Reshaping an antibody against a Geomonas PBP domain-containing protein

The surface this antibody covers is a patch of helices and loops, where aliphatic and aromatic side chains lie among charged and polar ones. It belongs to a PBP domain-containing protein from Geomonas, and the sequence here may be a single domain of that protein. Nothing is measured in the lab: every structure and outcome below comes from a computational prediction.

Target sequence: MFHPKRFCITGTKILLLLCLIAWGQSSAHAAGFIVIANKSVIESTLTRAELQGIYLGEKVKWGNRKHIKIAVLEEERTLKEFLQVMLGKTPSQFDQHWVRMVTTGKASLPPAFPDSQQMIDFVAKTPNAIGFVAGGQTGDSVKTIAIK

Starting antibody variable domains: VH: DVQLQESGPSLVKPSQTLSLTCSVTGDSEDFEYLSWIRKFPGNRLEYMGFVYTSGFQNYNPSLKSRISITRDTSKNQYYLDLNSVTTEDTATYYCANTQLQYWGQGTLVTVSA VL: DIVLTQSPATLSVTPGNSVSLSCRASQSVSPFLHWYQQKSHESPRLLIKYVSARASGIPSRFSGSGSGTDFTLSINSVETEDFGMYFCQQIRRYRKTFGGGTKLEIK

Backbone model:
């Protein structure tokens, strides 16, 4: 007696594999921001831990020993997403951290910019600078940093 | 300590350009920006804008295209140019560092025919 | 723009008494609010940064408090050298703005 192969078993394994691949690809496209840096920055890739260390003022030098210049985008939706995705922090937690850093004399408050164009202009003109922008074209004046 | 000192004319005629210089001593200019602030008669303060040591500039939108703030990288000097002035631009002009902790003494500029 | 409303416009006080000066913002600015003093014929002097942190060299009789949109500068036991103008400033936005000021004068 022929037992037609249970499509459920074989199909389930193939479907689960395809679902996992599709799900992973969808997650990769969810970020609504791009990390950018001045072209003088030697890094082209950072881990999330390194980026977190930079934006919390814990990592203060690039690999070539140059001082990191942090810039913050004040556009609220993009800022909130960046802080949540990359740092696991609310804007309030981020602000409290930086006030503590500044008032204890450990650092200066990072400059803030109202939109992506002003952020790009600042980063392009400022050696060793890092920032982020809402998704879209960044042009050729800055480099993109891949986050792993 | 940082010292900031404004210099320039005390009297400017309407429609002319107001040009001021801020000289900075004892400060690092590489990653600091300098601001210009003015105080009108009646004690109202207005933040005019800033320039970063990199040359990046940011201006109060109410001053639109009339304002230019620049830096001479070789002299540790900063400049304010305000075009097409009117009597409403009569004020005491201050330069101040990034954190507004150090201010110049201010210079009164009167705009009068 | 973020508007800062300071009250009262003028505050008369006898030296030795304590006072509180108010600054109210049209939008939340906490913790990005500073306080300045300006005496006659002098430049502004930073008193309090980030709501409550005294600037270097500022006497302990000056203190700041508040959150969100409501902020207070307190002067405990006013001294004769304290008379003058007091301004709040918000730095939360790229376009920084000042309050209209409070004049502290001798009663």
């Amino acid at each position: 007696m022929f037992h037609p192969k249970r499509f459920c078993i074989t199909g389930t394994k193939i479907l689960l594999l395809l679902c996992l691949i599709a799900w992973g690809q969808s997650s990769a496209h969810a970020a609504g921001f791009i990390v950018i840096a001045n072209k003088s920055v030697i890094e082209s890739t950072l881990t999330r831990a390194e980026l977190q260390g930079i934006y919390l003022g814990e990592k203060v030098k690039w690999g070539n020993r140059k001082h990191i210049k942090i810039a913050v985008l004040e556009e609220e939706r993009t800022l909130k997403e960046f802080l949540q995705v990359m740092l696991g922090k609310t804007p309030s937690q981020f602000d409290q951290h930086w006030v503590r850093m500044v008032t204890t004399g450990k650092a200066s408050l990072p400059p803030a910019f109202p939109d992506s164009q002003q952020m790009i202009d600042f980063v392009a003109k400022t050696p060793n600078a890092i920032g982020f922008v809402a998704g879209g074209q960044t042009g050729d004046s800055v480099k993109t940093i891949a986050i792993k | 300590d940082v010292q900031l000192q404004e210099s320039g004319p005390s009297l400017v005629k309407p429609s002319q350009t107001l040009s001021l210089t801020c000289s900075v001593t004892g400060d690092s200019e590489d990653f600091e920006y300098l601001s210009w602030i003015r105080k009108f008669p009646g004690n109202r303060l207005e933040y005019m804008g800033f320039v970063y040591t990199s040359g990046f500039q940011n201006y109060n939108p109410s001053l639109k295209s009339r304002i230019s703030i620049t830096r001479d990288t070789s002299k540790n000097q900063y400049y304010l140019d305000l075009n097409s002035v009117t009597t409403e631009d009569t004020a005491t002009y201050y330069c101040a560092n990034t954190q507004l902790q150090y201010w110049g003494q201010g210079t009164l500029v009167t705009v009068s025919a | 723009d973020i508007v800062l409303t300071q009250s009262p416009a003028t505050l008369s006080v006898t030296p030795g008494n304590s006072v509180s000066l108010s600054c109210r913002a049209s939008q939340s600015v906490s913790p990005f609010l500073h306080w300045y003093q300006q005496k006659s014929h002098e430049s502004p002097r930073l008193l309090i940064k980030y709501v409550s942190a005294r600037a270097s060299g500022i006497p302990s009789r000056f203190s700041g408090s508040g959150s969100g949109t409501d902020f207070t500068l307190s002067i405990n036991s006013v001294e004769t050298e304290d008379f003058g103008m007091y301004f709040c400033q918000q730095i939360r936005r790229y376009r920084k703005t000042f309050g209209g000021g409070t004049k502290l004068e001798i009663k």

Antibody residues carry H: for the heavy chain or L: for the light chain, and residues without a prefix belong to the target. Numbering runs sequentially along each chain, not by an antibody scheme.

At the start, the second heavy-chain binding loop, CDR-H2, sets H:Y52 against K69, P111 and F122, and H:F56 against F113, D121 and F122, while H:S54 hydrogen-bonds to T126. In the light chain, L:P31, L:F32 and L:Y50 together cover D95, V99, V102, T103 and L109. L:R92 forms a salt bridge with D95, and L:Y94 rests on P114. Each round applies script-chosen changes to the baseline, the best design so far.

Q: What does H:F56V, in CDR-H2, do?

A: Predicted affinity decreases. Phenylalanine lies against F113, D121 and F122, whereas the short, branched valine rests only on K125. H:Y52 picks up F113, but that apparently cannot replace a ring nestled among the target's own aromatics. The starting design remains the baseline.

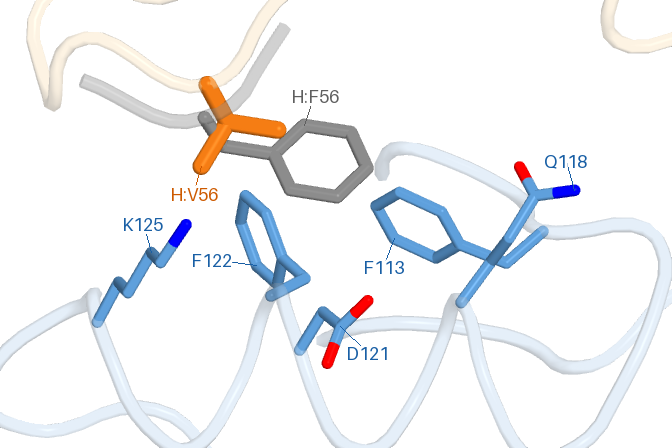
H:F56V beside F113, D121, F122 and K125, with the old side chain in gray, the new one in orange and target residues in blue. Throughout, dashed lines are the polar contacts of just the one model drawn; the text follows the consensus of the predictions, so the two can differ.

Q: How does L:R93K, in CDR-L3, fare?

A: It is predicted to improve binding. Arginine only grazes E74, and lysine grazes both E74 and E76, keeping a positive charge near these acidic residues. Next door, L:Y94 gains contact with F113. The benefit may come from how the loop settles, since the lysine's own contacts are too faint to explain much. L:R93K joins the baseline.

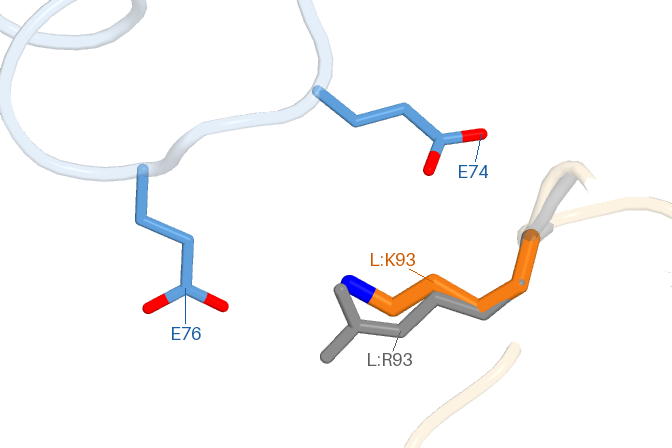
L:R93K with target residues E74 and E76.

Q: What happens when L:R92K and L:Y94W enter CDR-L3 together?

A: The predicted effect is negative. Lysine keeps the charge of L:R92 but loses the salt bridge to D95 and merely brushes E74. Tryptophan retains the tyrosine's backbone hydrogen bond with E74 and its contact with P114, but gives up F113 and both the packing and the hydrogen bond at Q118. Elsewhere, H:N58 gains a hydrogen bond to Q118 and H:S54 stops packing against T126. Reach and shape seem to matter even within a chemical family, though either change could be responsible. Neither is kept.

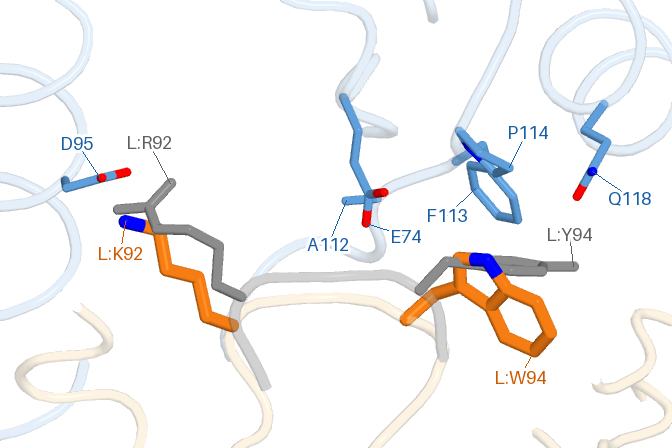
L:R92K and L:Y94W among E74, D95, F113, P114 and Q118.

Q: What about H:F56Q, paired with L:P31N in CDR-L1?

A: This design is inferior by the score, and the baseline stands. Glutamine stays against D121 and F122 and hydrogen-bonds to the backbone of Q118 and F122, but loses F113. Asparagine only skims V99, where proline sits against both D95 and V99. H:Y52 gains F113 and L:F32 gains V99, while H:S54 loses its hold on T126. The new hydrogen bonds probably fail to repay the lost packing.

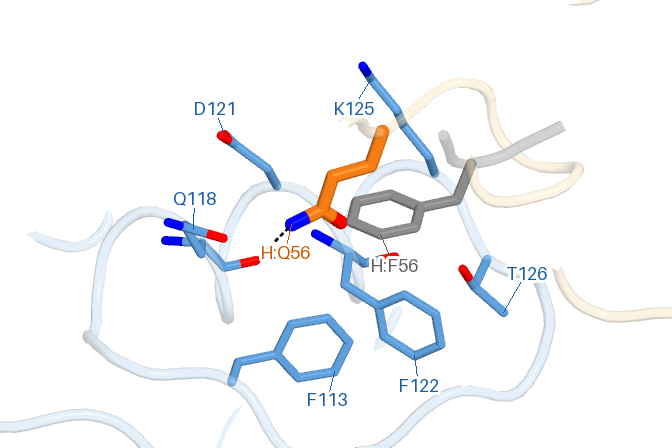
H:F56Q with F113, Q118, D121, F122 and T126.

Q: How do H:Y52M in CDR-H2 and L:Y50Q in CDR-L2 affect the design?

A: Predicted affinity decreases sharply. Methionine keeps contact with F122 but loses the packing and hydrogen bond that H:Y52 makes with K69. L:Y50 spreads across V99, V102, T103 and L109, whereas glutamine hardly reaches V102 and T103. L:P31 and L:F32 also come away from D95. A broad ring plausibly suits this largely nonpolar patch better than a flexible amide, but the cost cannot be divided between the changes. Both are dropped.

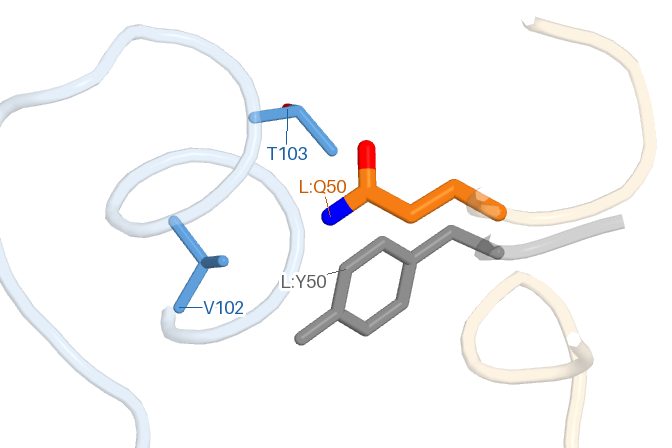
L:Y50Q near V102 and T103, with the old binder laid onto the new pose.

Q: What comes of combining H:F56V with L:Y94W?

A: The predicted effect is strongly negative, so the pair is discarded. Valine holds only D121, losing F113 and F122. Tryptophan again keeps E74 and P114 while losing F113 and Q118, and H:S54 lets go of T126. Although H:Y52 gains F113, both changed positions withdraw from that residue, which may be why the drop exceeds that of H:F56V alone.

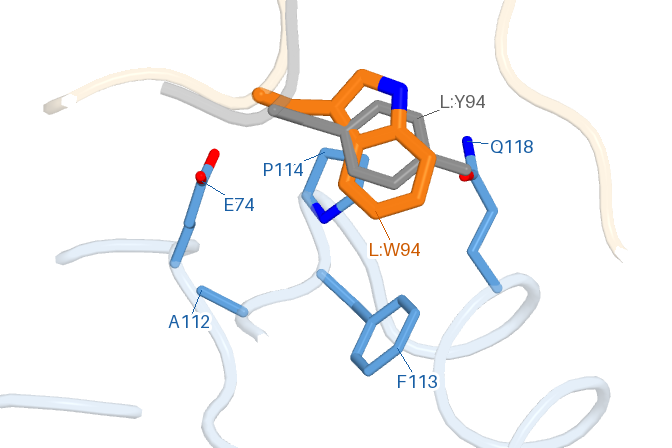
L:Y94W alongside E74, A112, F113, P114 and Q118.

Q: What is the effect of L:A53Q, in CDR-L2?

A: The change is predicted to impair binding. Alanine and glutamine both rest on T103, so the longer side chain finds no new partner, and L:P31 loses contact with D95. Extra bulk may nudge the light chain out of place, though the contacts give no firm explanation. Alanine stays.

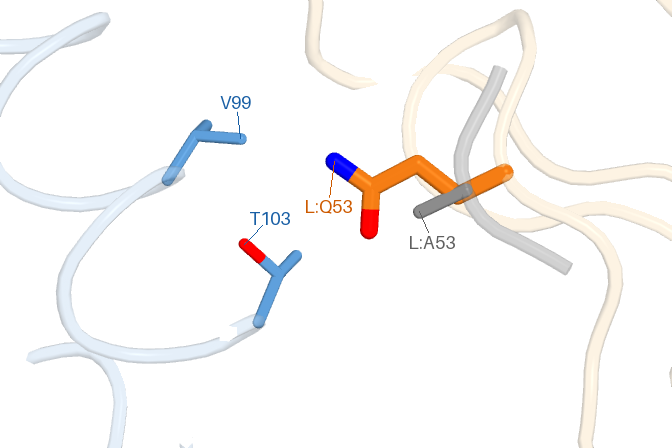
L:A53Q next to V99 and T103.

Q: What follows from reversing a charge in CDR-H1 with H:E32R?

A: Predicted affinity decreases. Glutamate forms a salt bridge with K69, while arginine makes only a glancing contact with S108. The likely cause is that an attraction has been replaced by a positive charge near a positive lysine. The baseline keeps its glutamate.

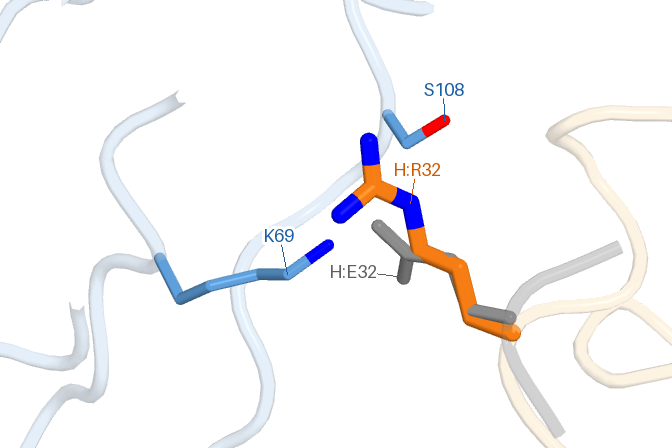
H:E32R with target residues K69 and S108.

Q: How does the design respond to L:S30V in CDR-L1 plus L:Y50A?

A: It is far inferior by the score. Valine, like serine, stays at the fringe of D95, and adds just a faint contact with V99. Alanine retains V102 but cannot span V99, T103 and L109 as tyrosine does. L:F32 loses D95 and L:Y94 loses F113, while H:N58 gains a hydrogen bond to Q118. The missing ring is the likelier cause, though it is not tested alone. Neither change carries forward.

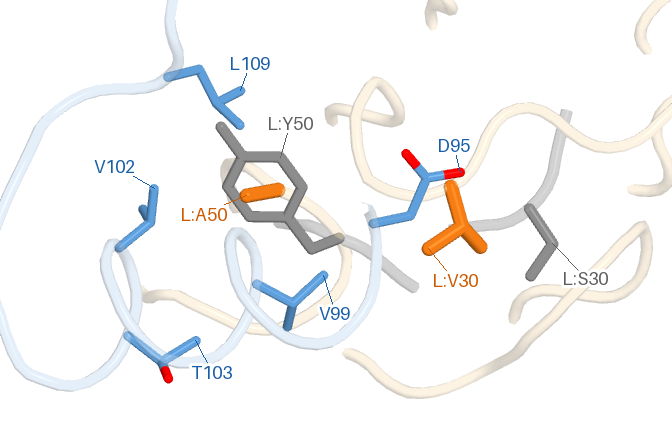
L:S30V and L:Y50A with D95, V99, V102, T103 and L109.

Q: What do L:I91N and L:K93R do in CDR-L3?

A: Together they are predicted to impair binding, and both are set aside. Isoleucine and asparagine are each only in marginal contact with L109. The restored arginine has no lasting partner, where lysine brushes E74 and E76, and L:Y94 loses its backbone hydrogen bond with E74. This agrees with the earlier preference for lysine, although L:I91N may contribute.

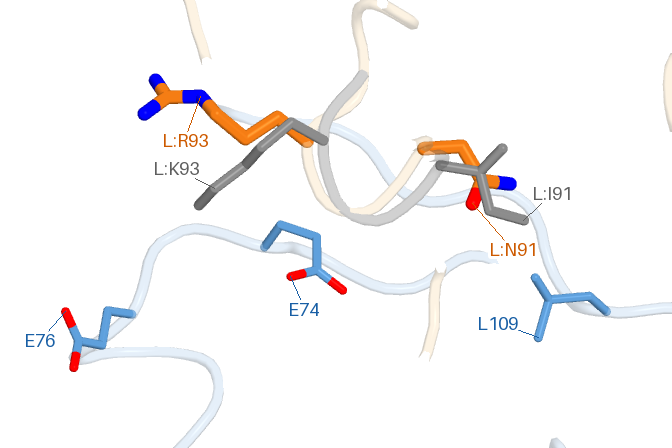
L:I91N and L:K93R with E74, E76 and L109.

Q: What about H:F56L together with L:Y94D?

A: Predicted affinity decreases steeply. The baseline's rings cover F113, P114, Q118, D121 and F122 between them, but the variant cannot be placed reliably on the target, so there are no new contacts to interpret. Removing both aromatics, and adding a negative charge near E74, could plausibly unsettle the interface. The baseline is unchanged.

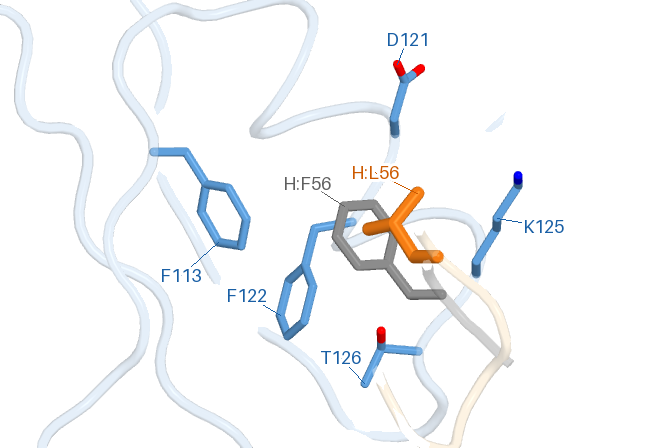
H:F56L with F113, D121, F122, K125 and T126.

Q: How does H:F56T do by itself?

A: Its predicted effect is negative. Threonine keeps F122 but loses F113 and D121. Like valine, it is short and branches near the backbone, and it seems unable to cover the area that a ring does. Phenylalanine stays.

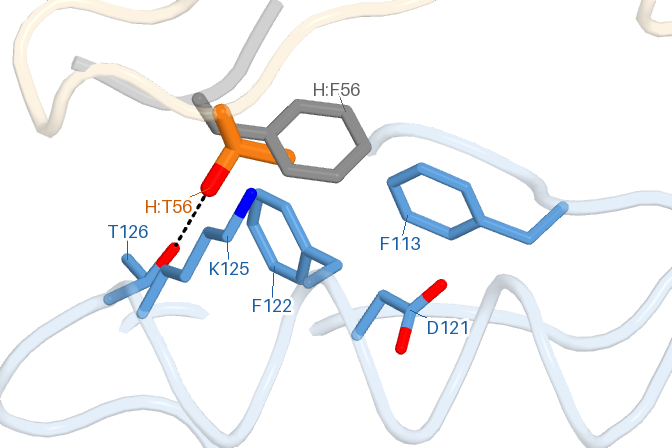
H:F56T beside F113, D121, F122, K125 and T126.

Q: What happens when H:E32D shortens the acidic side chain in CDR-H1?

A: The predicted effect is about neutral. Aspartate makes the same salt bridge with K69 as glutamate, and H:F56 adds contact with K125. Set beside H:E32R, this suggests that charge matters more than length here. The baseline retains H:E32.

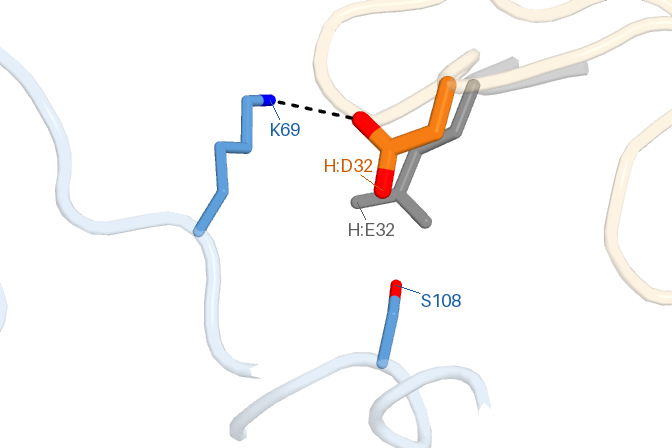
H:E32D with target residues K69 and S108.

Q: What comes of H:N58A in CDR-H2 together with L:P31L?

A: Predicted affinity increases. Asparagine is only loosely in touch with Q118, and alanine has no persistent target contact. Leucine lies against Q96 and V99, where proline covers D95 and V99. Around it, L:S30 gains a hydrogen bond to D95 and L:F32 gains V99, although L:Y94 no longer packs against Q118. A longer nonpolar side chain may seat CDR-L1 better on this helix, but neither change is tested separately. Both enter the baseline, alongside L:R93K.

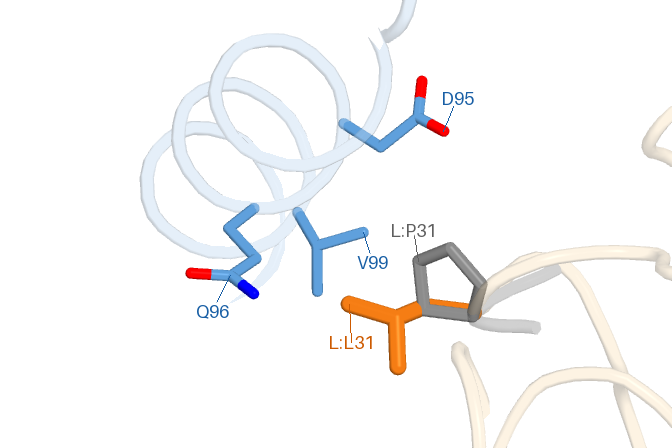
L:P31L beside D95, Q96 and V99.

Q: How does H:F56T behave on this updated baseline?

A: The variant is inferior by the score and is not kept. Phenylalanine's packing against F113, D121 and F122 gives way to fleeting contacts with D121, F122 and K125. The changes elsewhere apparently do not make this ring dispensable.

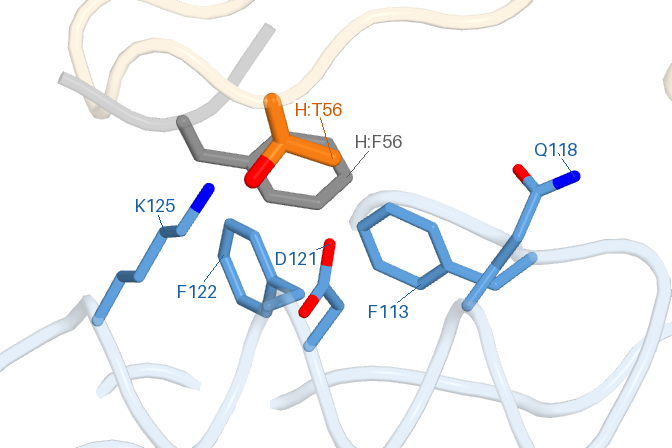
H:F56T among F113, Q118, D121, F122 and K125.

Q: What do H:E29D in CDR-H1 and H:Q57T in CDR-H2 bring?

A: Predicted affinity is essentially unchanged. Neither position engages the target consistently, before or after, which probably explains the indifference. The changes are not adopted.

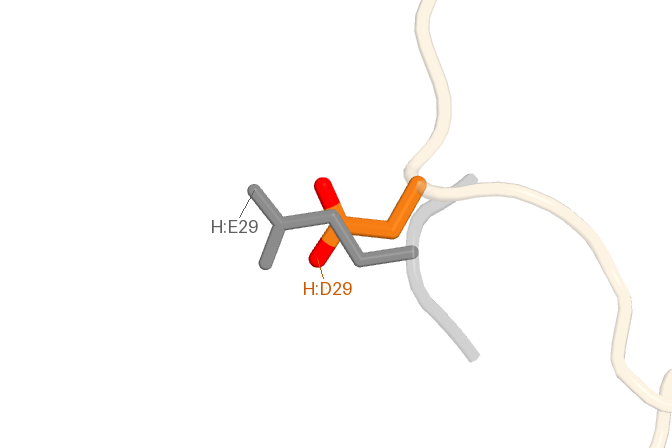
H:E29D, with no target residue close enough to be drawn.

The best design overall carries L:R93K, H:N58A and L:P31L. It is far superior to the start by the score, and its interface is predicted with confidence.

Final sequences: VH: DVQLQESGPSLVKPSQTLSLTCSVTGDSEDFEYLSWIRKFPGNRLEYMGFVYTSGFQAYNPSLKSRISITRDTSKNQYYLDLNSVTTEDTATYYCANTQLQYWGQGTLVTVSA VL: DIVLTQSPATLSVTPGNSVSLSCRASQSVSLFLHWYQQKSHESPRLLIKYVSARASGIPSRFSGSGSGTDFTLSINSVETEDFGMYFCQQIRKYRKTFGGGTKLEIK

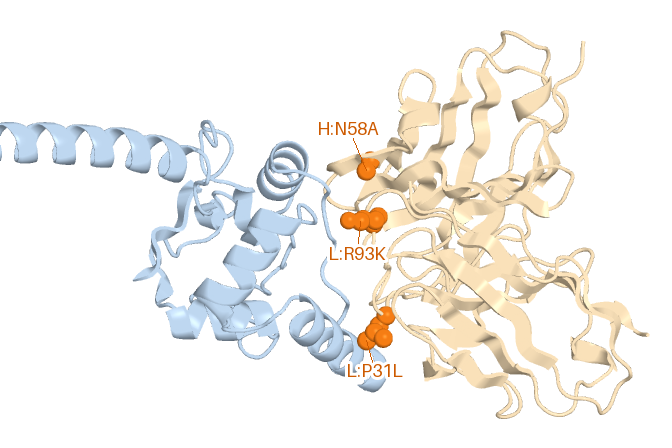
The whole final complex, with the target in pale blue, the binder in pale orange and side chains that differ from the start as orange spheres.

For this target, the predictions favor aromatic side chains over the nonpolar patches. The clearest case is phenylalanine at H:56, against F113, D121 and F122. Paired changes also point to tyrosines at L:50, across V99, V102, T103 and L109, at L:94, against F113 and P114, and at H:52, against K69 and F122. Nonpolar L:L31 and L:F32 complete the cover around V99, with the leucine favored in combination with H:A58.

Around these, the predictions favor complementary polar groups: either acidic residue at H:32 for K69, lysine at L:93 near E74 and E76, and probably arginine at L:92 for D95. H:S54 and L:S30 supply hydrogen bonds to T126 and D95, respectively. The things to avoid are short branched side chains at H:56, a positive charge at H:32, glutamine in place of the small alanine at L:53, and replacing two interface aromatics at once.